The target was a STAS/SEC14 domain-containing protein from Hymenobacteraceae.

Target sequence: MTQEYKNIFGKAFLNVTVDRVNRWVHTDWFGYLTEDNVRTGALAYTEAVRNSGFTCVLNDTSRVVGGWDHSLSWVVNEWSPQAAVAGVEHFALITTPESFAEVTANNFYSSITAFEVQIFDSLGKAQQWLQQYSLRKRILNR

Starting binder sequence: MRYPTKADSEELLALLEEEERERIRRRRKQSRKVKELFGAALDIFVNDGDEEGAVAALKKILRMIQ

The predicted pose of the binder on its target:
């Protein structure tokens, strides 16, 4: 199931998919993100993590325009502990090389301590890394 | 009635200084939010090629900052 979130201009800025085959929450971000967009989106998909019981997030920012530095302090200091309590253990972050969003992502990676983060420039590599953890939990639940 | 002491005056000044700092902080936060909204409107124009949508977004922003 995919939930779409729109900004105040009616443009979609986030899609949240609960992927039950891979056992992760997949978040697709689009366009120029405001601080309010990041807060709304992050809180919404944290609930999807909590409700699914999954521990992996596939967070794709490759289509983000500009950076999201305006939200970095909140994401690291306030959101990330809440996300860890909700169940996040592994967080794959997809960026476009040499983008402003990649600069923000690198700062996030260097600052975050609440769960494991890895940065990727490819969806396939991000998925391969996450599957090591998401499918391992499925095996244990059998 | 008692006359204000130096300590009373310093307490009032501290309260006024804190209120002014908070007023400045609120103004800066509002300015950043407006800049972000213009960025989102520009994205509609430049990256989506949607001139009508961008004009509508700009009009909405201007109504918000009146």
């Amino acid at each position: 199931m995919t939930q779409e979130y729109k900004n105040i201009f009616g443009k979609a800025f986030l899609n949240v998919t609960v992927d039950r085959v891979n056992r992760w929450v997949h978040t697709d971000w689009f366009g120029y993100l405001t601080e309010d967009n990041v807060r709304t989106g992050a809180l919404a998909y944290t609930e999807a993590v909590r409700n699914s019981g999954f521990t992996c997030v596939l967070n794709d920012t490759s289509r983000v325009v500009g950076g999201w530095d305006h939200s970095l302090s909140w994401v690291v200091n306030e959101w990330s502990p809440q996300a860890a309590v909700a169940g996040v253990e592994h967080f794959a972050l997809i960026t476009t090389p040499e983008s402003f969003a990649e600069v923000t992502a690198n700062n996030f990676y260097s600052s975050i301590t609440a769960f494991e983060v890895q940065i990727f420039d490819s969806l396939g590599k991000a998925q391969q890394w996450l599957q090591q953890y998401s499918l391992r939990k499925r095996i244990l639940n059998r | 009635m008692r006359y204000p002491t130096k300590a009373d005056s310093e307490e009032l000044l501290a309260l006024l200084e804190e209120e002014e700092r908070e007023r400045i902080r609120r103004r800066r936060k509002q300015s950043r939010k407006v800049k972000e909204l213009f960025g989102a409107a520009l994205d509609i124009f430049v990256n989506d090629g949607d001139e009508e949508g961008a004009v509508a977004a700009l009009k909405k922003i201007l109504r918000m900052i009146q």

Every structure and every change in binding described here was computed, and none was measured.

## Candidate 1: positions 37 and 57

We begin with isoleucine in place of the binder's Leu37 and glutamate in place of Ala57. Predicted affinity fell sharply. Leu37 had rested against the target's Ile8 and Phe9, and Ala57 against that same phenylalanine. Disturbing this hydrophobic patch may have been costly, but the candidate could not be placed reliably on the target, so its new contacts were unknown.

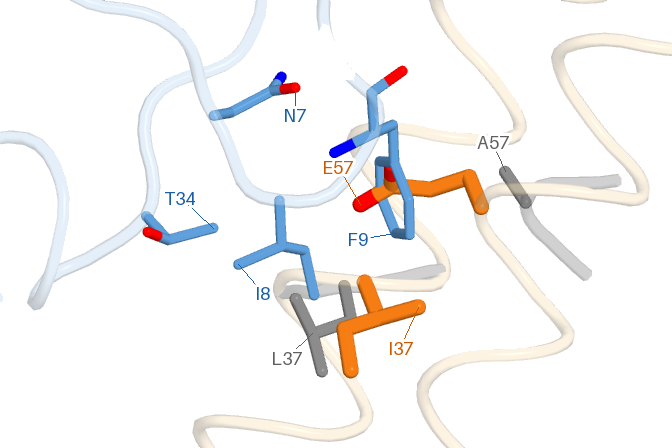
Isoleucine in place of Leu37 and glutamate in place of Ala57, overlaid on the earlier pose near target Ile8 and Phe9, with old side chains gray, new ones orange and target residues blue. These views use one predicted model apiece and draw its polar contacts as dashes; a bond that most other predictions lack is treated as absent in the text.

## Candidate 2: positions 44 and 48

With leucine in place of both Ile44 and Asp48, the binder was predicted to bind far more weakly, and its position became uncertain. On helix 3, Ile44 had touched target Phe9, while Asp48 had formed a salt bridge with target Lys11. Leucine cannot supply that charge, though reshaping position 44 could also have mattered.

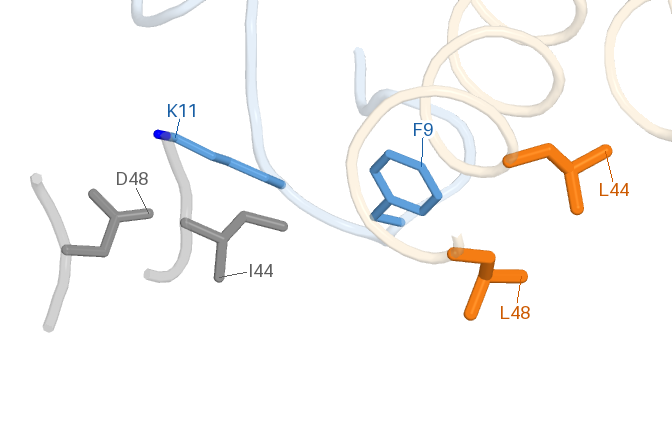
Leucine in place of Ile44 and Asp48, overlaid on the earlier pose beside target Phe9 and Lys11.

## Candidate 3: positions 43 and 57

Leucine in place of Asp43 and arginine in place of Ala57 made a much poorer predicted binder, with no dependable placement. The first swap removed another salt bridge to target Lys11, from a residue that also touched target Tyr32. The second put a long, positive side chain on helix 4, possibly crowding target Phe9.

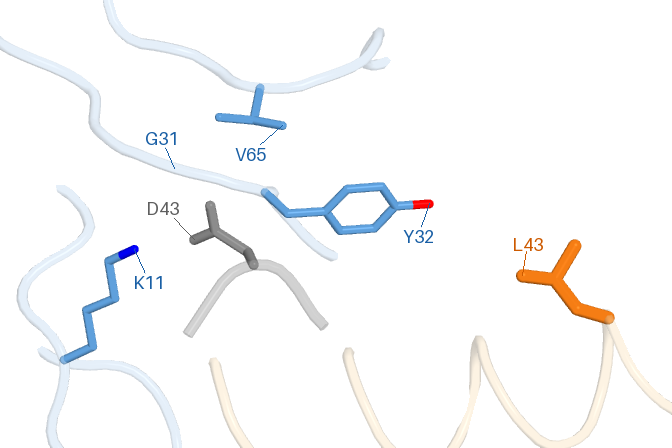
Leucine in place of Asp43, overlaid on the earlier pose near target Lys11 and Tyr32.

## Candidate 4: positions 30 and 40

Next came glutamate in place of Gln30 and asparagine in place of Ala40. The modelled interface deteriorated severely, leaving no trustworthy arrangement. Gln30, on helix 2, had made no lasting contact, whereas Ala40 had sat against target Phe9. That made position 40 the likelier cause, perhaps because its short amide found no hydrogen-bond partner.

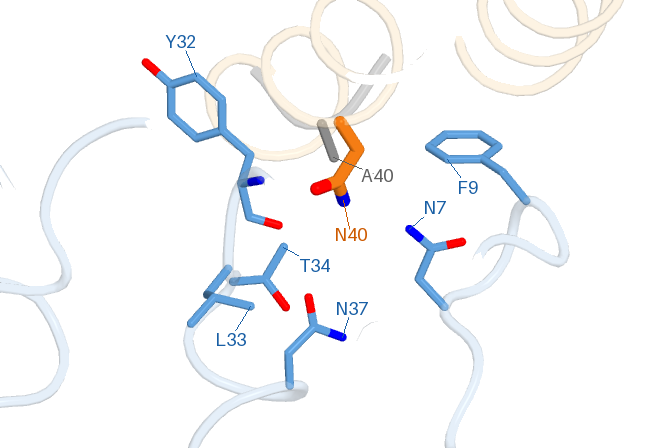
Asparagine in place of Ala40, among target Asn7, Phe9, Tyr32 and Asn37.

## Candidate 5: positions 36 and 40

With glycine in place of Glu36 and threonine in place of Ala40, predicted affinity fell steeply, and the docking was unresolved. Glu36 had lain against target Thr34 and His70 and hydrogen-bonded to the backbone of target Glu35. Glycine has no side chain to offer, and both it and the branched threonine may have weakened helix 3.

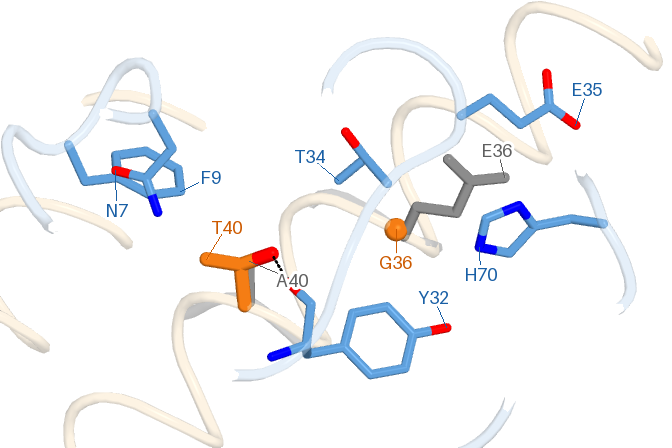
Glycine in place of Glu36 and threonine in place of Ala40, near target Phe9, Thr34, Glu35 and His70.

## Candidate 6: positions 43 and 57

Tyrosine in place of Asp43, with glutamate in place of Ala57, gave a far poorer predicted binder. No reliable complex emerged. Losing the salt bridge to target Lys11 was one plausible cause, and lengthening the side chain beside target Phe9 was another.

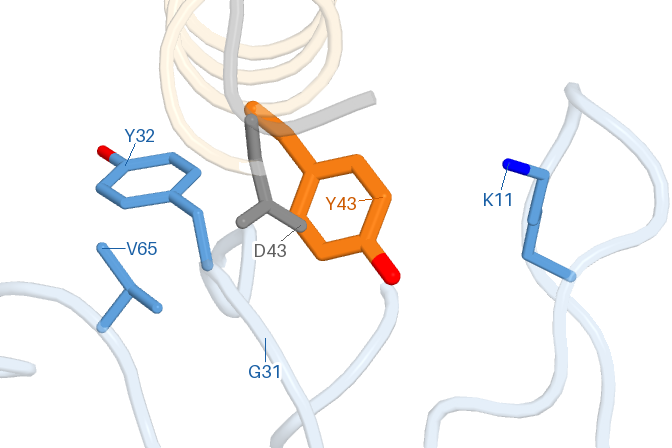
Tyrosine in place of Asp43, near target Lys11, Tyr32 and Val65.

## Candidate 7: positions 48 and 64

This candidate carried tryptophan in place of Asp48 and valine in place of Met64. It was predicted to bind much more weakly, in no settled orientation. Tryptophan gave up the charge pairing with target Lys11, and valine may have been too short to reach target Ile8 as methionine had.

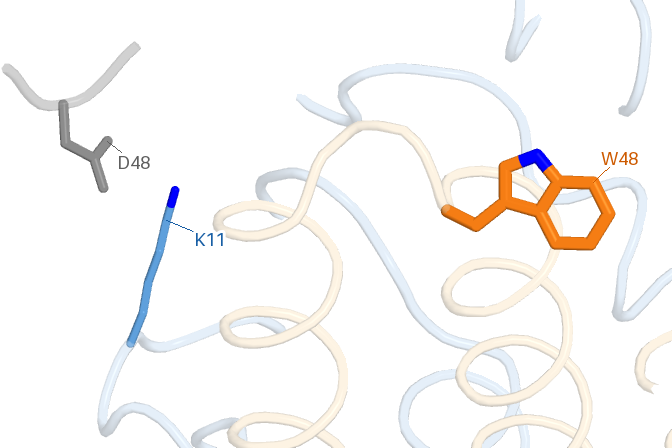
Tryptophan in place of Asp48, overlaid on the earlier pose beside target Lys11.

## Candidate 8: positions 37 and 43

With phenylalanine in place of Leu37 and glutamate in place of Asp43, the modelled interface deteriorated greatly, and new contacts could not be assigned. Both swaps kept the general chemistry but added size, suggesting limited room against the target's Ile8 and Phe9, or beside its Lys11 and Tyr32. The starting design remained the current lead.

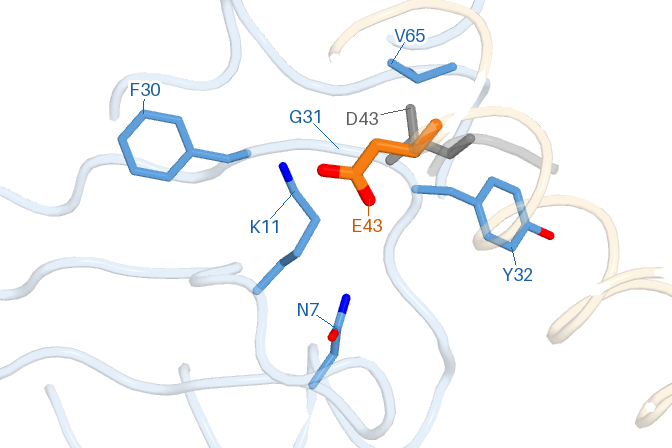
Glutamate in place of Asp43, near target Lys11, Gly31 and Tyr32.

## Candidate 9: positions 39 and 40

Then came methionine in place of Gly39 and glutamine in place of Ala40. Predicted affinity rose, and this became the current lead.

Where glycine had only grazed target Tyr32, methionine lay against it. Gln40 kept alanine's contact with target Phe9, reached the target's Asn7, Tyr32 and Thr34, and hydrogen-bonded to its Asn37 and the backbone of its Tyr32. Glutamine's extra length may have brought it to partners that asparagine could not reach, though neither swap was tested alone. Meanwhile, target Lys11 traded its salt bridge with binder Asp43 for one with Asp50 and gained contact with binder Ile44.

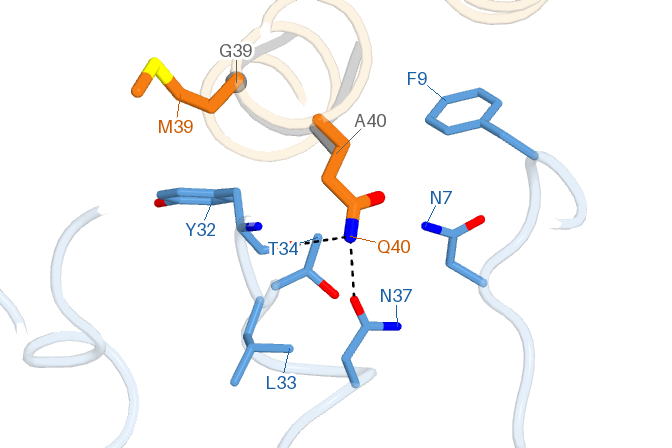
Glutamine in place of Ala40 and methionine in place of Gly39, with target Asn7, Phe9, Tyr32, Thr34 and Asn37.

## Candidate 10: positions 36 and 43

Histidine in place of Glu36 and valine in place of Asp43 made a poorer predicted binder than the current lead. Valine met target Tyr32 and Val65 more closely than aspartate had. Histidine, however, lost target Thr34 and the hydrogen bond to the backbone of target Glu35, while binder Gln40 lost its packing against Tyr32 and Thr34. Those losses probably outweighed the gain.

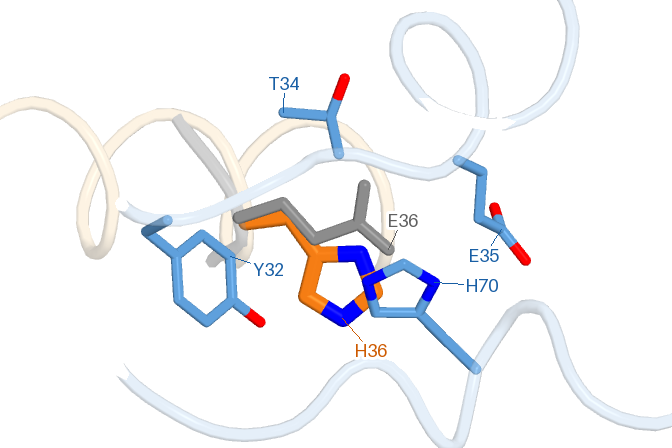
Histidine in place of Glu36, beside target Tyr32, Thr34, Glu35 and His70.

## Candidate 11: positions 7 and 39

With glutamate in place of Ala7 and phenylalanine in place of Met39, predicted affinity was essentially unchanged, and neither swap was kept. Position 7, on helix 1, made no persistent contact either way. Phenylalanine simply took over methionine's contact with target Tyr32.

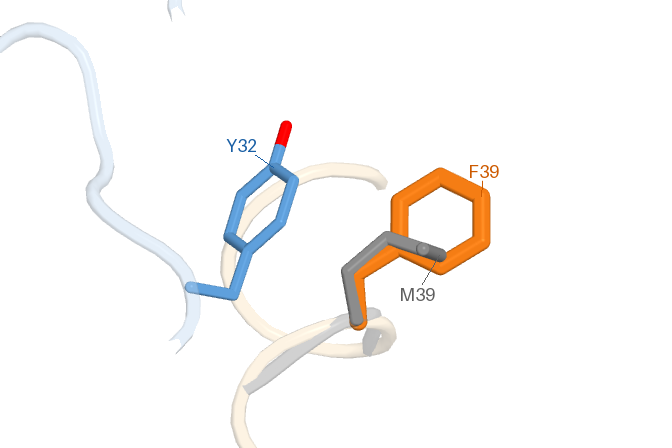
Phenylalanine in place of Met39, beside target Tyr32.

## Candidate 12: positions 39 and 40

With tyrosine in place of both Met39 and Gln40, the candidate was predicted to bind far more weakly. Tyr39 reached past target Tyr32 to Val65 and Gly66, but Tyr40 retained only target Phe9 and lost glutamine's hydrogen bonds. The binder shifted, and its Glu36 let go of the target Glu35 backbone. The rings apparently could not make up for these polar anchors.

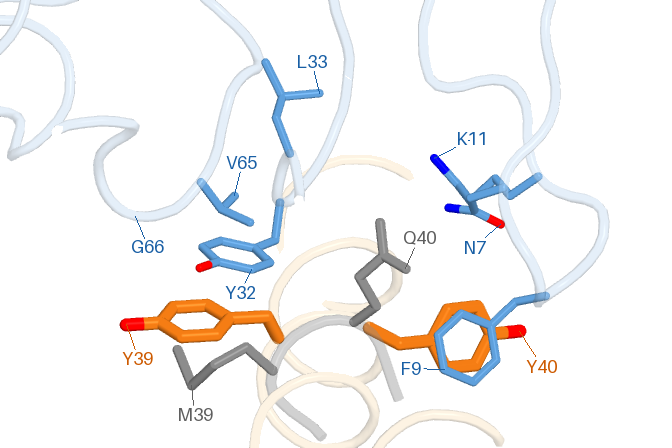
Tyrosine in place of Gln40 and Met39, near target Phe9, Tyr32, Val65 and Gly66.

## Candidate 13: positions 36 and 57

The next pair was glutamine in place of Glu36 and aspartate in place of Ala57. The modelled interface improved, and both swaps entered the current lead.

Glu36 had held a negative charge close to target Glu35. Neutral glutamine kept the backbone hydrogen bond and added one to that side chain, which also formed a salt bridge with binder Arg32. Asp57 still touched target Phe9, so a short acid was tolerated there, and binder Ala41 now met that ring too. Relief of repulsion was a tempting explanation, but the paired swaps left the credit unassigned.

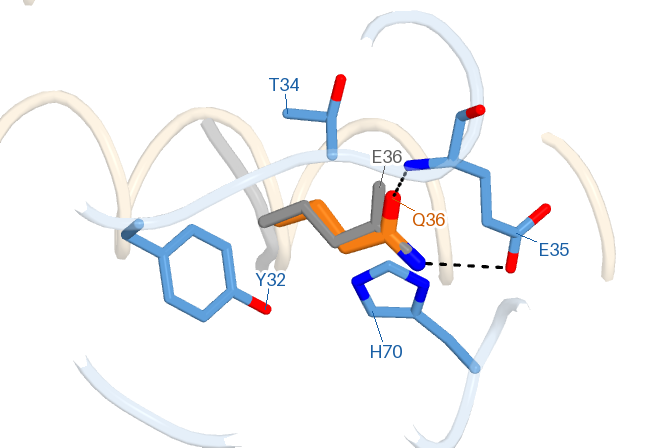
Glutamine in place of Glu36, with target Tyr32, Thr34, Glu35 and His70.

## Candidate 14: positions 3 and 17

In the binder's loops, glutamate in place of Tyr3 and proline in place of Glu17 produced a better predicted binder, which became the current lead. Tyr3 had had no regular partner, but Glu3 hydrogen-bonded to the backbone of target Gly66 and touched target Phe100. Binder Met1 also settled against target Val65, although Gln40 lost target Thr34. The newly engaged N-terminus may explain the gain. Position 17 stayed out of the interface, but proline could have helped by stiffening its loop.

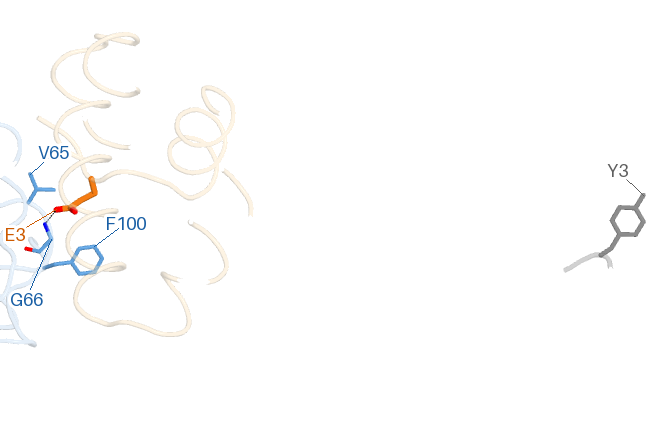
Glutamate in place of Tyr3, with the old binder overlaid on the new pose near target Val65, Gly66 and Phe100.

## Candidate 15: positions 36 and 44

With lysine in place of Gln36 and tyrosine in place of Ile44, predicted affinity fell a long way, and no credible placement remained. Lysine might have seemed a match for target Glu35, but its side chain cannot accept hydrogen bonds as glutamine's can. Tyrosine may also have been too bulky for isoleucine's place against target Phe9 and Lys11.

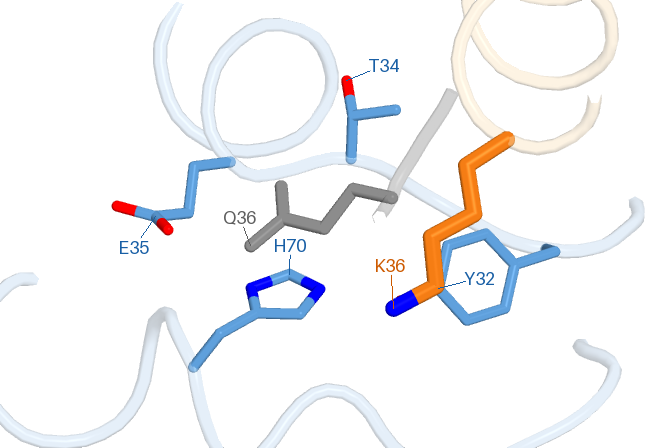
Lysine in place of Gln36, overlaid on the earlier pose near target Thr34, Glu35 and His70.

## Candidate 16: positions 39 and 44

Glutamate in place of Met39 and leucine in place of Ile44 yielded a much poorer predicted binder. Glu39 still met target Tyr32, and Leu44 still met target Phe9 and Lys11, so local contacts did not explain the drop. Farther away, the binder's N-terminus released target Val65, Gly66 and Phe100, which may have contributed.

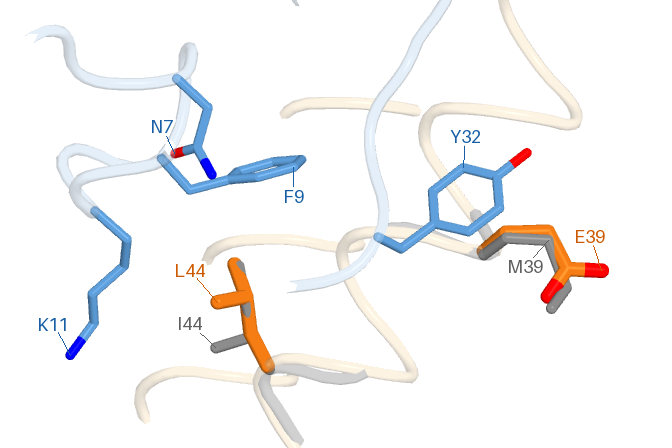
Leucine in place of Ile44 and glutamate in place of Met39, with target Phe9, Lys11 and Tyr32.

## Candidate 17: position 39

Phenylalanine in place of Met39 returned, now alone. The candidate was predicted to bind more tightly and became the current lead. Like methionine, the ring lay against target Tyr32, and binder Gln40 regained target Thr34. An aromatic pairing may have fitted better, but the same swap had brought no gain in candidate 11. Its benefit may have depended on the intervening swaps, or been masked earlier by Glu7.

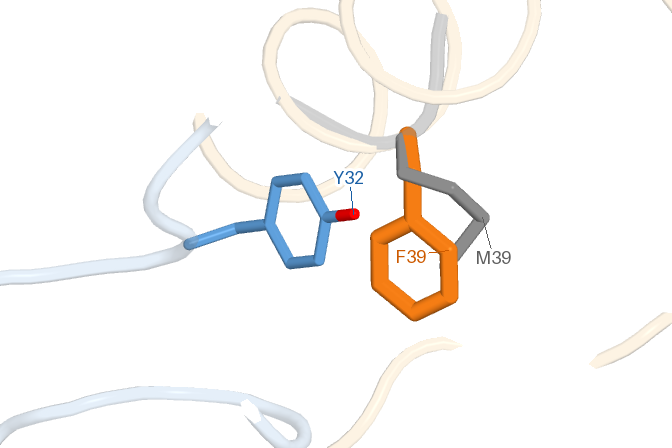
Phenylalanine in place of Met39, next to target Tyr32.

## Candidate 18: position 36

Glutamate in place of Gln36 restored the starting residue. Predicted affinity held about level, and the current lead kept glutamine. The like charge returned beside target Glu35, which lost its side-chain hydrogen bond and its salt bridge with binder Arg32. The backbone hydrogen bond and the contacts with target Tyr32, Thr34 and His70 survived. These seemed to matter more than charge, which cautioned against crediting candidate 13 to glutamine alone.

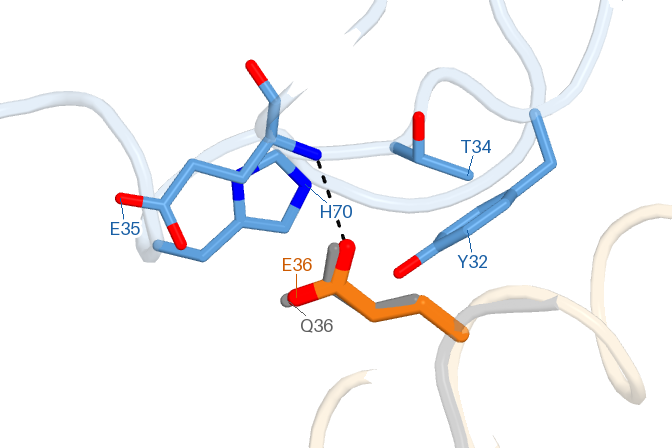
Glutamate in place of Gln36, beside target Tyr32, Thr34, Glu35 and His70.

## The resulting design

The best design overall was candidate 17, a far better predicted binder than the start, with a confidently modelled interface. It carried Glu3, Pro17, Gln36, Phe39, Gln40 and Asp57.

Final binder sequence: MREPTKADSEELLALLPEEERERIRRRRKQSRKVKQLFFQALDIFVNDGDEEGAVADLKKILRMIQ

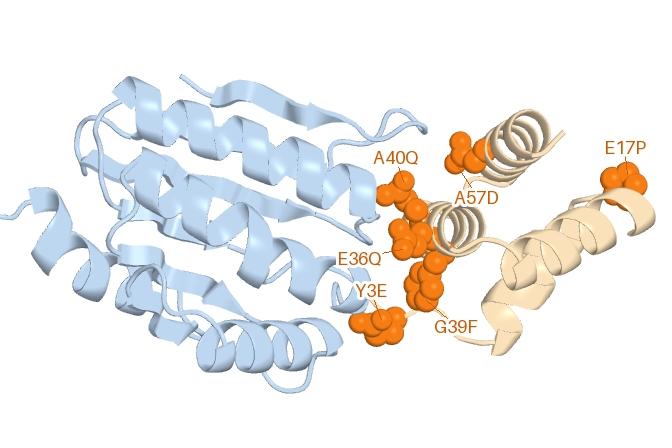
The whole final complex, with the target pale blue, the binder pale orange and the side chains that differ from the start as orange spheres.

So what did this target want? The predictions favored a close, largely hydrophobic fit around its Ile8 and Phe9, supplied by binder Leu37, Ala41, Ile44, Ile61 and Met64, with Lys60 hydrogen-bonding to the Ile8 backbone. Along helix 3, they favored glutamine at 40 to reach target Asn37 and the Tyr32 backbone, phenylalanine at 39 against Tyr32, and either glutamine or glutamate at 36 to hold the target Glu35 backbone. Every lead kept Asp43 and Asp48, the latter paired with target Lys11. Glutamate at 3, introduced alongside Pro17, extended the interface to target Gly66 and Phe100.

The warnings were less certain, because each came from paired swaps. The predictions went against reshaping binder positions 37 and 44, replacing the aspartates at 43 and 48, shortening Met64, or putting long, charged side chains at 57, where alanine and aspartate fitted. They also disfavored glycine, histidine or lysine at 36, glutamate or tyrosine at 39, and asparagine, threonine or tyrosine at 40.